The target is a bacterial DUF503 domain-containing protein: MVVGVLRLDLQLWSPQNLKEKRAIVRRLLARLREHFPVSAAETGLQDLWQRCELGIVMVGSDEPLLQGVFGRIEEEIERLGVAEVSERFSEYLHY
The starting binder is an antibody Fv, given as heavy chain (HC) then light chain (LC), each numbered sequentially along the chain shown: VH: EVQLVESGGGLVQPGGSLRLSCAASGFTSSDIEMHWVRQAPGKGLEWVAYIATDIDITYYADSVKGRFTISADTSKNTAYLQMNSLRAEDTAVYYCARESIDLEGSPILYWGQGTLVTVSS VL: DIQMTQSPSSLSASVGDRVTITCRASQSIRSNLAWYQQKPGKAPKLLIYSASTLQSGVPSRFSGSRSGTDFTLTISSLQPEDFATYYCQQNYGRSHTFGQGTKVEIK

Predicted complex (target, then binder):
């Protein structure tokens, strides 16, 4: 069993207050949950309107598969033009 | 079976307005991720506008900003292009096109047949 | 908007020839580039996505590659059914621009 953990620090350019930021983050999380086999939430930087930390986890049997899904998530976020990935951390735990 | 059907093309005077529709069927999601792409007679493809309803974004080519508006009605699985202040250079076949998020990078996978817009005096 | 400069604008080749078409992006788009084929009177058809991934049902004589902001579509052995116009499109960020197209004619 392999558990993948991905932490993304995002820079947001369009929000002008926390309400607008939270709407963007909520929609982004919903999109990720809909199209990728992951659990995802905002896990930090909640008080910053131009920043957000996402926590993303996935379970599987094959680490390269988990790496592929995480890469697709990062690429999808950046290509949409709503956020930029400024920092990332990933870890794969084998049991 | 996935289908996209454009409608609303026709002849219009310069300065006029026209509204195009793109009806989608055979998709399993109510979210709409649509492009409008146009092709002038004998010319290449030109991207016009993009909408993604789930993330609440709209993007426009510089050539149409302020004149065209893309919108969608998810309950009808239909995207729209409202075209105002039309010019002769807007004469083209207008395609609606849909991304596939299942493919890496979400390329356009599905295309309609196109609808002709002619802007002339 | 990100500009896509596609070359050549047209070419003529014989059946069996190797054909190469290039697109250059005006800034980094990572691998967010797709190649389309369009035959007269038809809507475009997806050939290659993510710069180099072959779409299902597309013959293996088609391939795509990336070097920085330069992207290449290659047809390894041109067939009669390959006469068409080819376009690249980028979909990175807030613009989703096409190259101007390359018309491929069979001699």

Every structure and every outcome described here is computed; nobody has measured an affinity.

## HC I55→N

The first mutant changes one residue in CDR-H2, I55→N on the heavy chain. The model suggests that this edit leaves affinity for the target much lower than before, so the working design is still the starting antibody.

In that design, HC I55 packs against target R27 and L28. With N55 the model no longer settles on a placement it trusts, so there are no new contacts to read. A likely reason is polarity: asparagine is a poor substitute for isoleucine's greasy surface against a leucine.

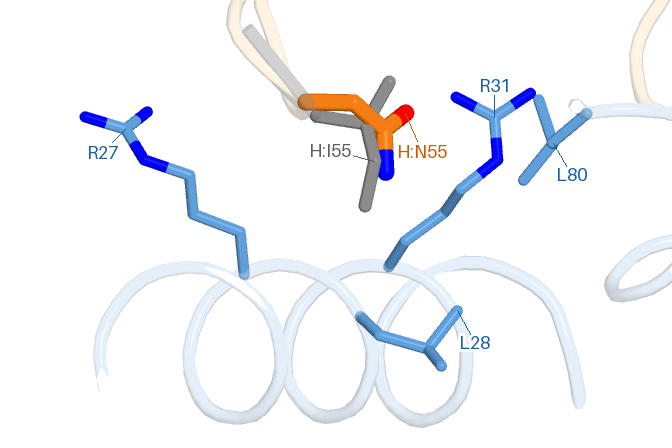
HC I55→N, laid onto the earlier design's pose, with the old side chain gray, the new one orange and target residues R27, L28, R31 and L80 blue. In every panel, a dashed line is a polar contact in that particular model; the description keeps to bonds found in a majority of the models.

## HC A52→L + HC G105→I

This mutant carries two heavy-chain edits, A52→L in CDR-H2 and G105→I in CDR-H3. Quick pass on the pair: it seems, by prediction, to hurt binding badly. The working design stays as it was.

Both original residues are small and sit at the edge of the contact, A52 just reaching target R31 and G105 just reaching R79. The mutant's placement is too uncertain to interpret. Extra bulk at two snug positions may be the problem, but the pair can't tell us which edit matters more.

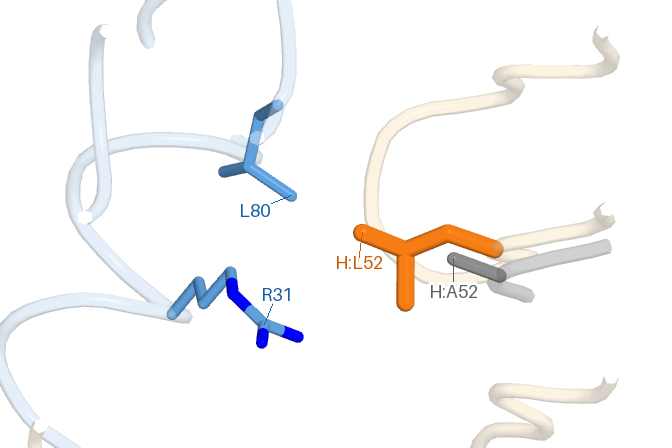
HC A52→L, with target residues R31 and L80.

## HC A52→K + LC N91→S

Here A52→K in CDR-H2 is joined by N91→S in CDR-L3 of the light chain. Seemingly, this variant's predicted affinity for the target is far lower than that of the working design, which is kept.

HC A52 grazes target R31, and LC N91 grazes R79. Again the model gives no dependable placement for the mutant. Lysine is much larger than alanine, as leucine was, and it also brings positive charge towards an arginine. That makes A52→K a plausible culprit, though the light-chain edit is not cleared.

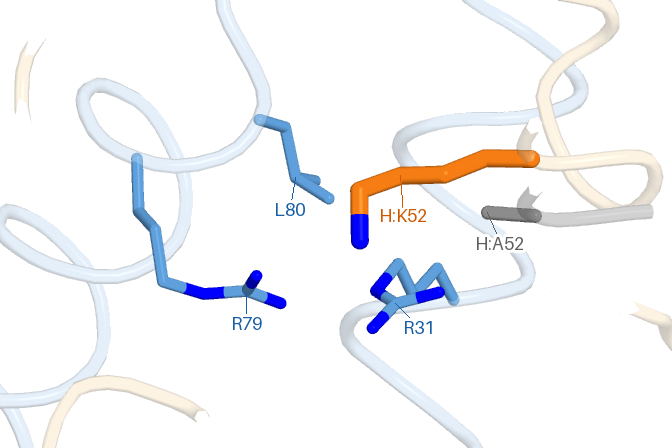
HC A52→K, with target residues R31, R79 and L80.

## HC I55→W + HC I57→F

Two isoleucines in CDR-H2 become aromatic: I55→W and I57→F. For this variant, binding to the target probably deteriorates, and by a wide margin in the prediction. The working design does not change.

I55 packs on target R27 and L28, while I57 only brushes L80 and V82. Both replacements are hydrophobic, so lost greasiness is not the obvious explanation. Size is a better guess, since both rings are bulkier than isoleucine, yet the model finds no reliable pose in which to check it.

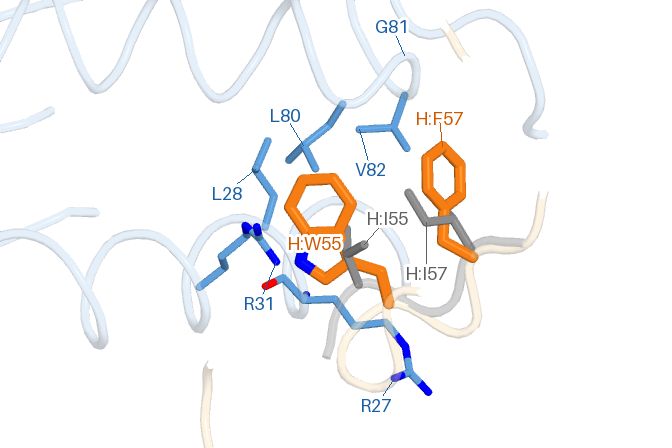
HC I55→W and HC I57→F, laid onto the earlier design's pose, with target residues R27, L28, R31, L80, G81 and V82.

## HC I55→L + HC D56→G

The next mutant combines two neighbouring CDR-H2 edits, I55→L and D56→G. I55→L + D56→G on the target: a probable wash, with predicted binding about level. With no clear gain, the pair is not carried forward.

L55 stays in hydrophobic contact, now touching target R27, R31 and L80. G56 has no side chain to offer and keeps only a trace of D56's packing on R27. Elsewhere the contacts trade places: HC E99 loses its salt bridge with R79, while HC I57 gains packing on V82 and HC Y59 gains a hydrogen bond to the backbone of G81. Leucine, close to isoleucine in size and greasiness, appears tolerable at 55, at least alongside G56.

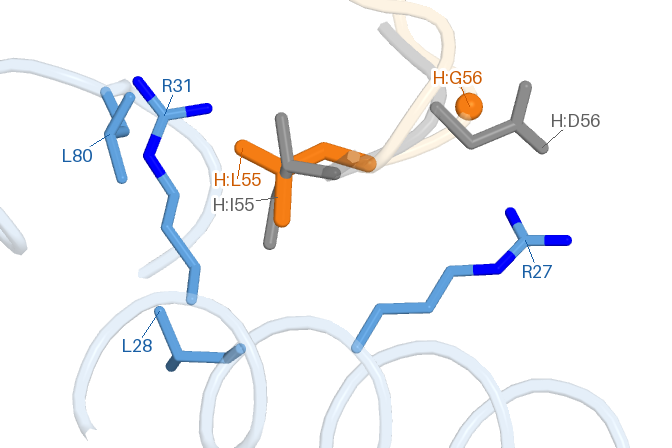
HC I55→L and HC D56→G, with target residues R27, L28, R31 and L80.

## HC D31→N

This mutant has a single edit in CDR-H1, D31→N, which removes a negative charge. Annotation for D31→N: affinity-enhancing, as predicted. It joins the working design.

The contacts do not explain why. Neither D31 nor N31 holds any steady contact with the target. Around them, LC N32 gains packing on target R79, but HC E99 loses its salt bridge with R79, HC I101 loses a backbone hydrogen bond to R72, and HC S106 loses its hydrogen bond to E76. On paper that looks like a poor trade, so the gain is best left unexplained.

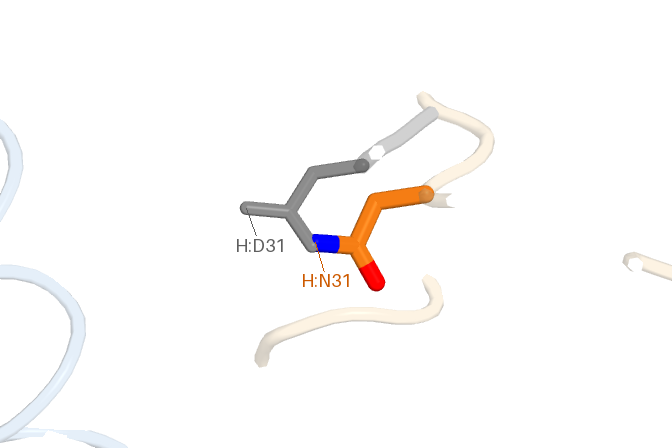
HC D31→N, where no target residue is close enough to be drawn.

## HC S106→L

In CDR-H3, S106→L swaps a small polar residue for a larger greasy one. The model suggests that this edit leaves affinity for the target much lower than before. The working design keeps S106.

In the working design S106 lies lightly against target R31 and R79. The mutant's pose is not dependable, so its contacts go unread. One inference is that leucine, lacking serine's hydroxyl, is a poor companion for two charged arginines.

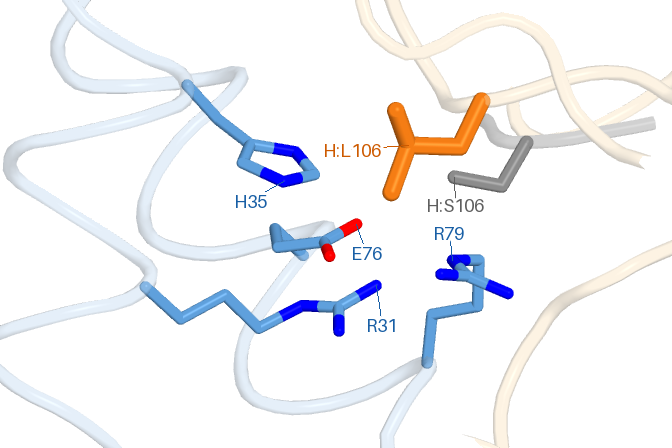
HC S106→L, with target residues R31, H35, E76 and R79.

## LC N32→L

The light chain is edited alone here, N32→L in CDR-L1. Quick pass on N32→L: it seems to help binding, according to the prediction, and the edit is carried forward.

N32 packs on target R79; L32 packs on both R79 and E75. Leucine probably does this well because its apolar side chain can lie along the carbon chains of those two long residues. Other contacts shift too: HC I55 now packs on L80, and HC E99 forms salt bridges with R31 and R79, while LC Y92 gives up its packing on R79.

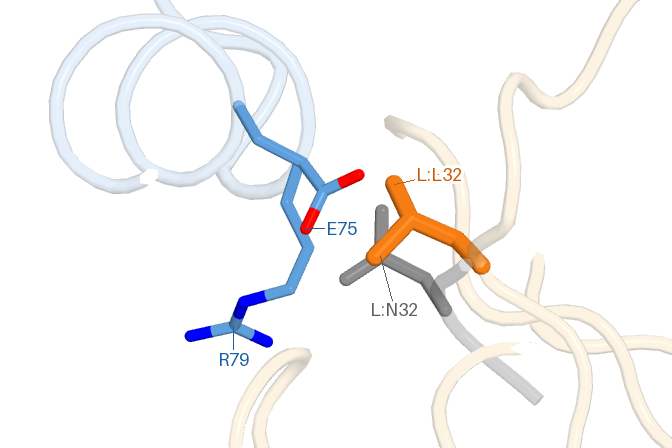
LC N32→L, with target residues E75 and R79.

## HC I57→V + HC E99→S

This mutant pairs I57→V in CDR-H2 with E99→S in CDR-H3. Seemingly, the variant's predicted affinity for the target is higher than that of the working design, so both edits are carried forward.

At first sight something valuable is thrown away, because E99 was bridging target R31 and R79, and S99 touches nothing steadily. But HC E33 in CDR-H1 now makes salt bridges with both arginines, so the negative charge they face is supplied from another loop. V57 merely skims V82, where I57 packed on L80. The two edits came together, so neither can claim the gain.

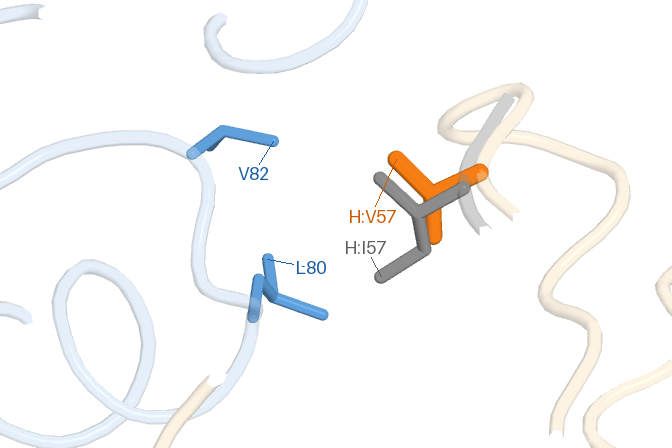
HC I57→V, with target residues L80 and V82.

## HC I55→V + LC L32→R

One edit falls on each chain: I55→V in CDR-H2 and L32→R in CDR-L1. For this variant, binding to the target probably deteriorates, with a large predicted drop. The working design keeps I55 and L32.

V55 still packs on target L80 but exchanges R27 for R31. R32 still packs on E75 and R79, and its side chain adds a hydrogen bond to the backbone of E75. Even so, HC Y59 loses its hydrogen bond to the backbone of G81, and LC R30 loses its packing on E74 and E75. Placing an arginine against target R79 sets like charges together, which may be costly, but the pair leaves the blame undivided.

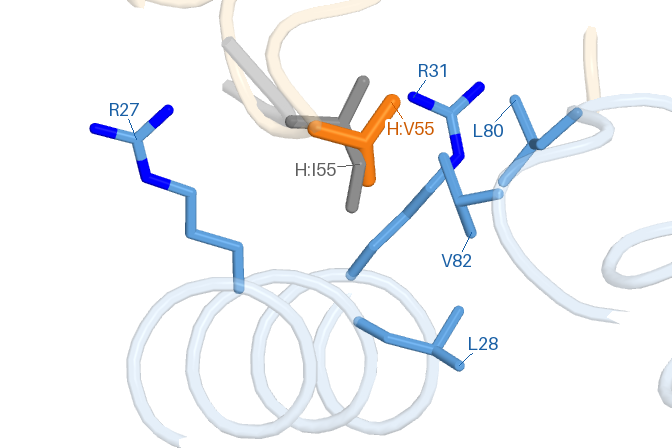
HC I55→V, with target residues R27, L28, R31, L80 and V82.

## HC G105→F

Now G105 in CDR-H3 is edited on its own, to phenylalanine. G105→F on the target: a probable impairment, and a large one in the prediction. G105 stays in the working design.

This is a lesson in reading contacts cautiously. G105 scarcely meets target R79, whereas F105 packs on R72, E75 and E76 and makes a backbone hydrogen bond to R79. HC E104 even gains a salt bridge with R72. Among the few losses is LC Y92's hydrogen bond to E78. The contact changes don't account for the result; perhaps the bulky ring strains a loop that suits glycine.

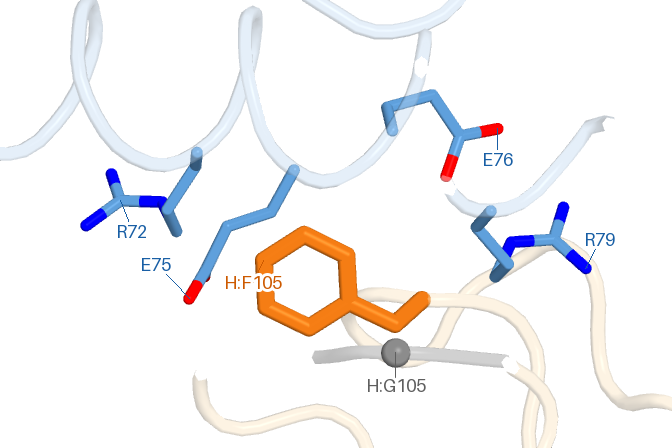
HC G105→F, with target residues R72, E75, E76 and R79.

## HC E33→D

In CDR-H1, E33→D keeps the negative charge and shortens the side chain. Annotation for E33→D: affinity-reducing, a plain step down in the prediction. E33 is retained.

D33 still bridges target R31 and R79, just as E33 does. The losses are on the light chain: R30 no longer packs on E74, S31 drops its backbone hydrogen bond to E75, and Y92 loses its hydrogen bond to E78. Possibly the shorter acid keeps its bridges only at the expense of contacts elsewhere.

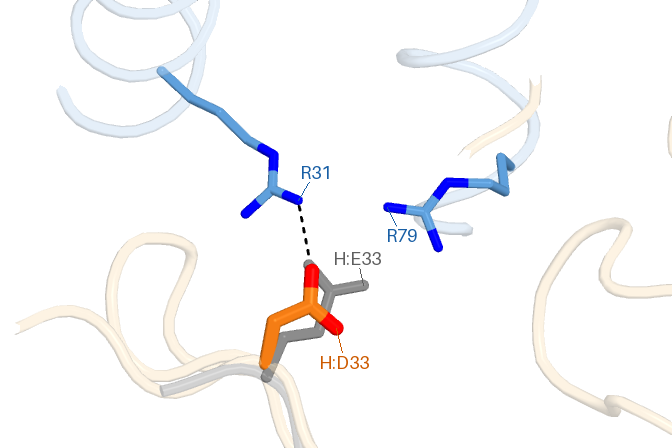
HC E33→D, with target residues R31 and R79.

## HC S106→G

S106 in CDR-H3 is edited again, this time to glycine, which strips off the side chain. The model suggests that this leaves affinity for the target far lower than before, so the serine remains.

In the working design S106 now hydrogen-bonds to target R79 and packs on it. G106 only grazes that arginine, and LC Y92 also loses its hydrogen bond to E78. Leucine and glycine differ greatly in size, but both lack the serine hydroxyl, so its loss may be the common thread.

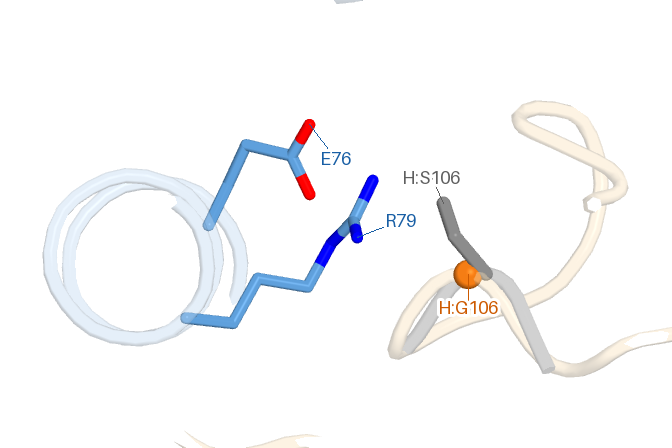
HC S106→G, with target residues E76 and R79.

## HC E33→T + LC G93→Y

This mutant joins E33→T in CDR-H1 with G93→Y in CDR-L3. Quick pass on the pair: it seems to hurt binding severely, by prediction. Neither edit is kept.

E33 bridges target R31 and R79, and LC G93 shares a backbone-to-backbone hydrogen bond with R79. The model can't place the mutant with confidence. Threonine has no charge with which to pair the arginines, a likely handicap, but tyrosine in place of glycine could be just as harmful.

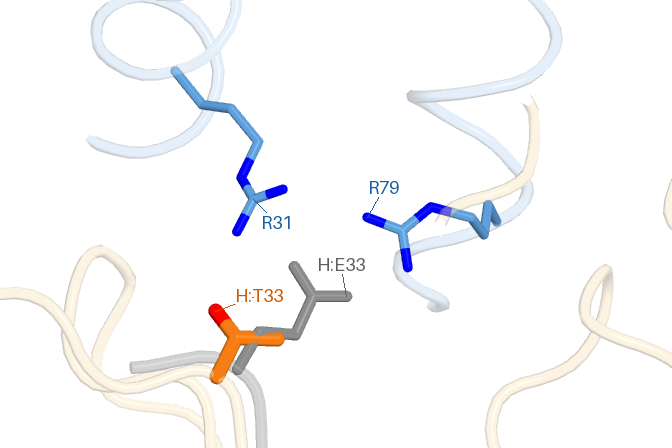
HC E33→T, laid onto the earlier design's pose, with target residues R31 and R79.

## HC G105→R

G105 in CDR-H3 is edited once more, to arginine. Seemingly, the G105→R variant's predicted affinity for the target is much lower than that of the working design, which still holds G105.

The glycine's only contact is a light one with target R79. No trustworthy pose emerges for R105. Its bulk may be the trouble, as with phenylalanine, and a second positive charge near R79 would hardly help.

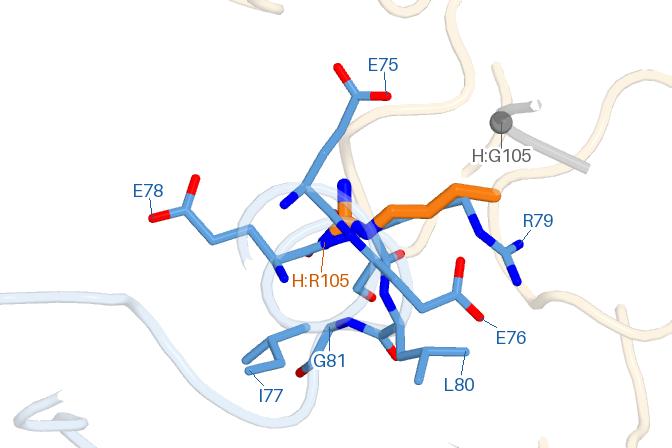
HC G105→R, laid onto the earlier design's pose, with target residues E75, E76, I77, E78, R79, L80 and G81.

## HC V57→M + LC N91→R

The edits here are V57→M in CDR-H2 and N91→R in CDR-L3. For this variant, binding to the target probably deteriorates, again by a large predicted margin. Both original residues stay.

V57 skims target V82, while M57 skims A23 instead. LC N91 lightly touches R79, and R91 has no steady contact at all, perhaps because like charges repel. Packing is also lost between HC D56 and R27, HC S106 and R79, and LC R30 and E74. The two edits cannot be separated.

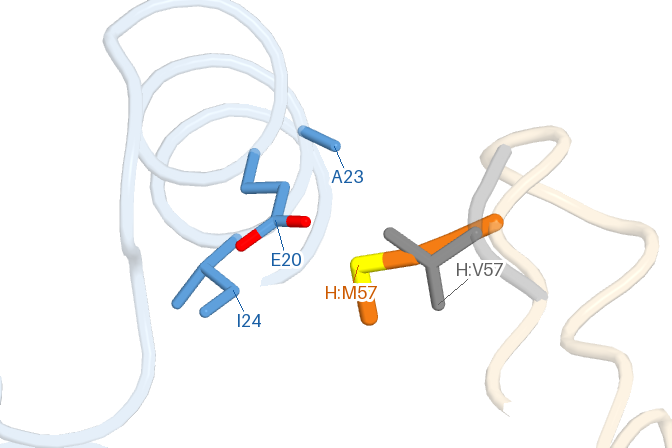
HC V57→M, with the old binder laid onto the new pose and target residues E20, A23 and I24.

## HC G105→L

This mutant puts leucine at position 105 of CDR-H3. G105→L on the target: a probable impairment, large in the prediction, and the working design is unchanged.

L105 does find a greasy partner, packing on target V82 where G105 only brushed R79. But the whole pose shifts, and HC S106 loses its packing on R79 while LC L32 loses its packing on E75. A bulky side chain here probably disturbs how the antibody sits.

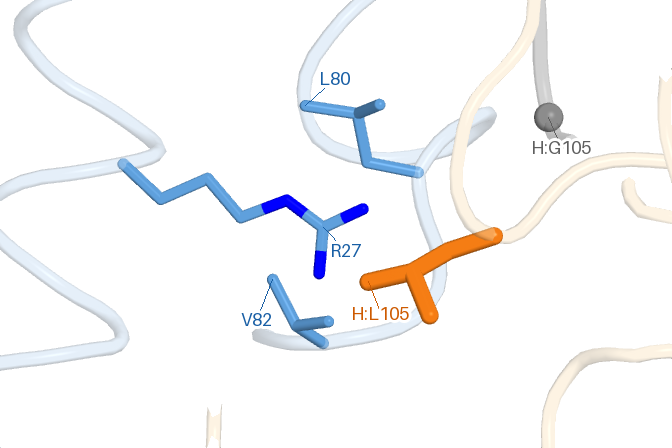
HC G105→L, with the old binder laid onto the new pose and target residues R27, L80 and V82.

## The final design

The overall best is the working design as it now stands, with HC D31→N, LC N32→L, HC I57→V and HC E99→S. Its predicted binding is far better than the starting antibody's: VH: EVQLVESGGGLVQPGGSLRLSCAASGFTSSNIEMHWVRQAPGKGLEWVAYIATDIDVTYYADSVKGRFTISADTSKNTAYLQMNSLRAEDTAVYYCARSSIDLEGSPILYWGQGTLVTVSS VL: DIQMTQSPSSLSASVGDRVTITCRASQSIRSLLAWYQQKPGKAPKLLIYSASTLQSGVPSRFSGSRSGTDFTLTISSLQPEDFATYYCQQNYGRSHTFGQGTKVEIK

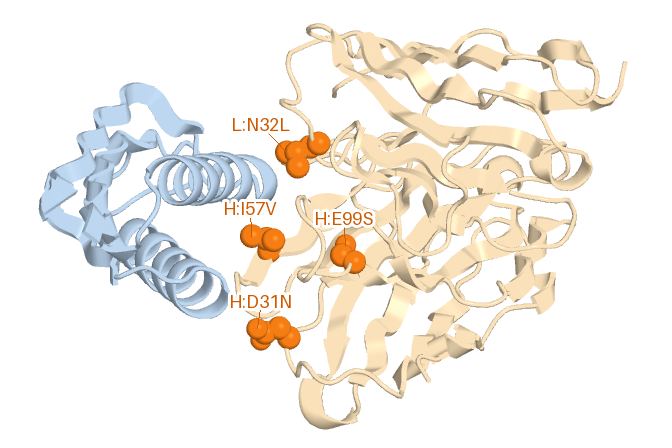
The whole final complex, with the target pale blue, the binder pale orange and the side chains that differ from the start shown as orange spheres.

## What this target wants from a binder

The predictions favor a binder that answers a charged, arginine-rich surface with well-placed acids. In the final model, HC E33 bridges target R31 and R79, D54 bridges R31, and D56 bridges R27. Glutamate is preferred at 33, since even aspartate is predicted to be worse. On the light chain, R30 plays the opposite role, pairing with target E78.

Between the charges, HC 55 wants a mid-sized aliphatic side chain. Isoleucine is kept, leucine looked tolerable beside another edit, and asparagine alone was predicted to be very harmful. LC 32 favors leucine, lying against E75 and R79; arginine there failed, though only in company with another edit.

Two CDR-H3 positions look strict. HC 105 should stay glycine, as phenylalanine, arginine and leucine each cost a great deal alone in the predictions. HC 106 should stay serine, as neither leucine nor glycine replaces it.

Other advice is looser. Larger residues at HC 52 and HC 57, and added positive charge near R79 from LC 91, are best avoided, but they were tried only in pairs. The gain from HC D31→N is worth keeping, even though the contacts don't explain it. Above all, new contacts alone are no proof of a better binder: G105→F made several and was still predicted to be much worse.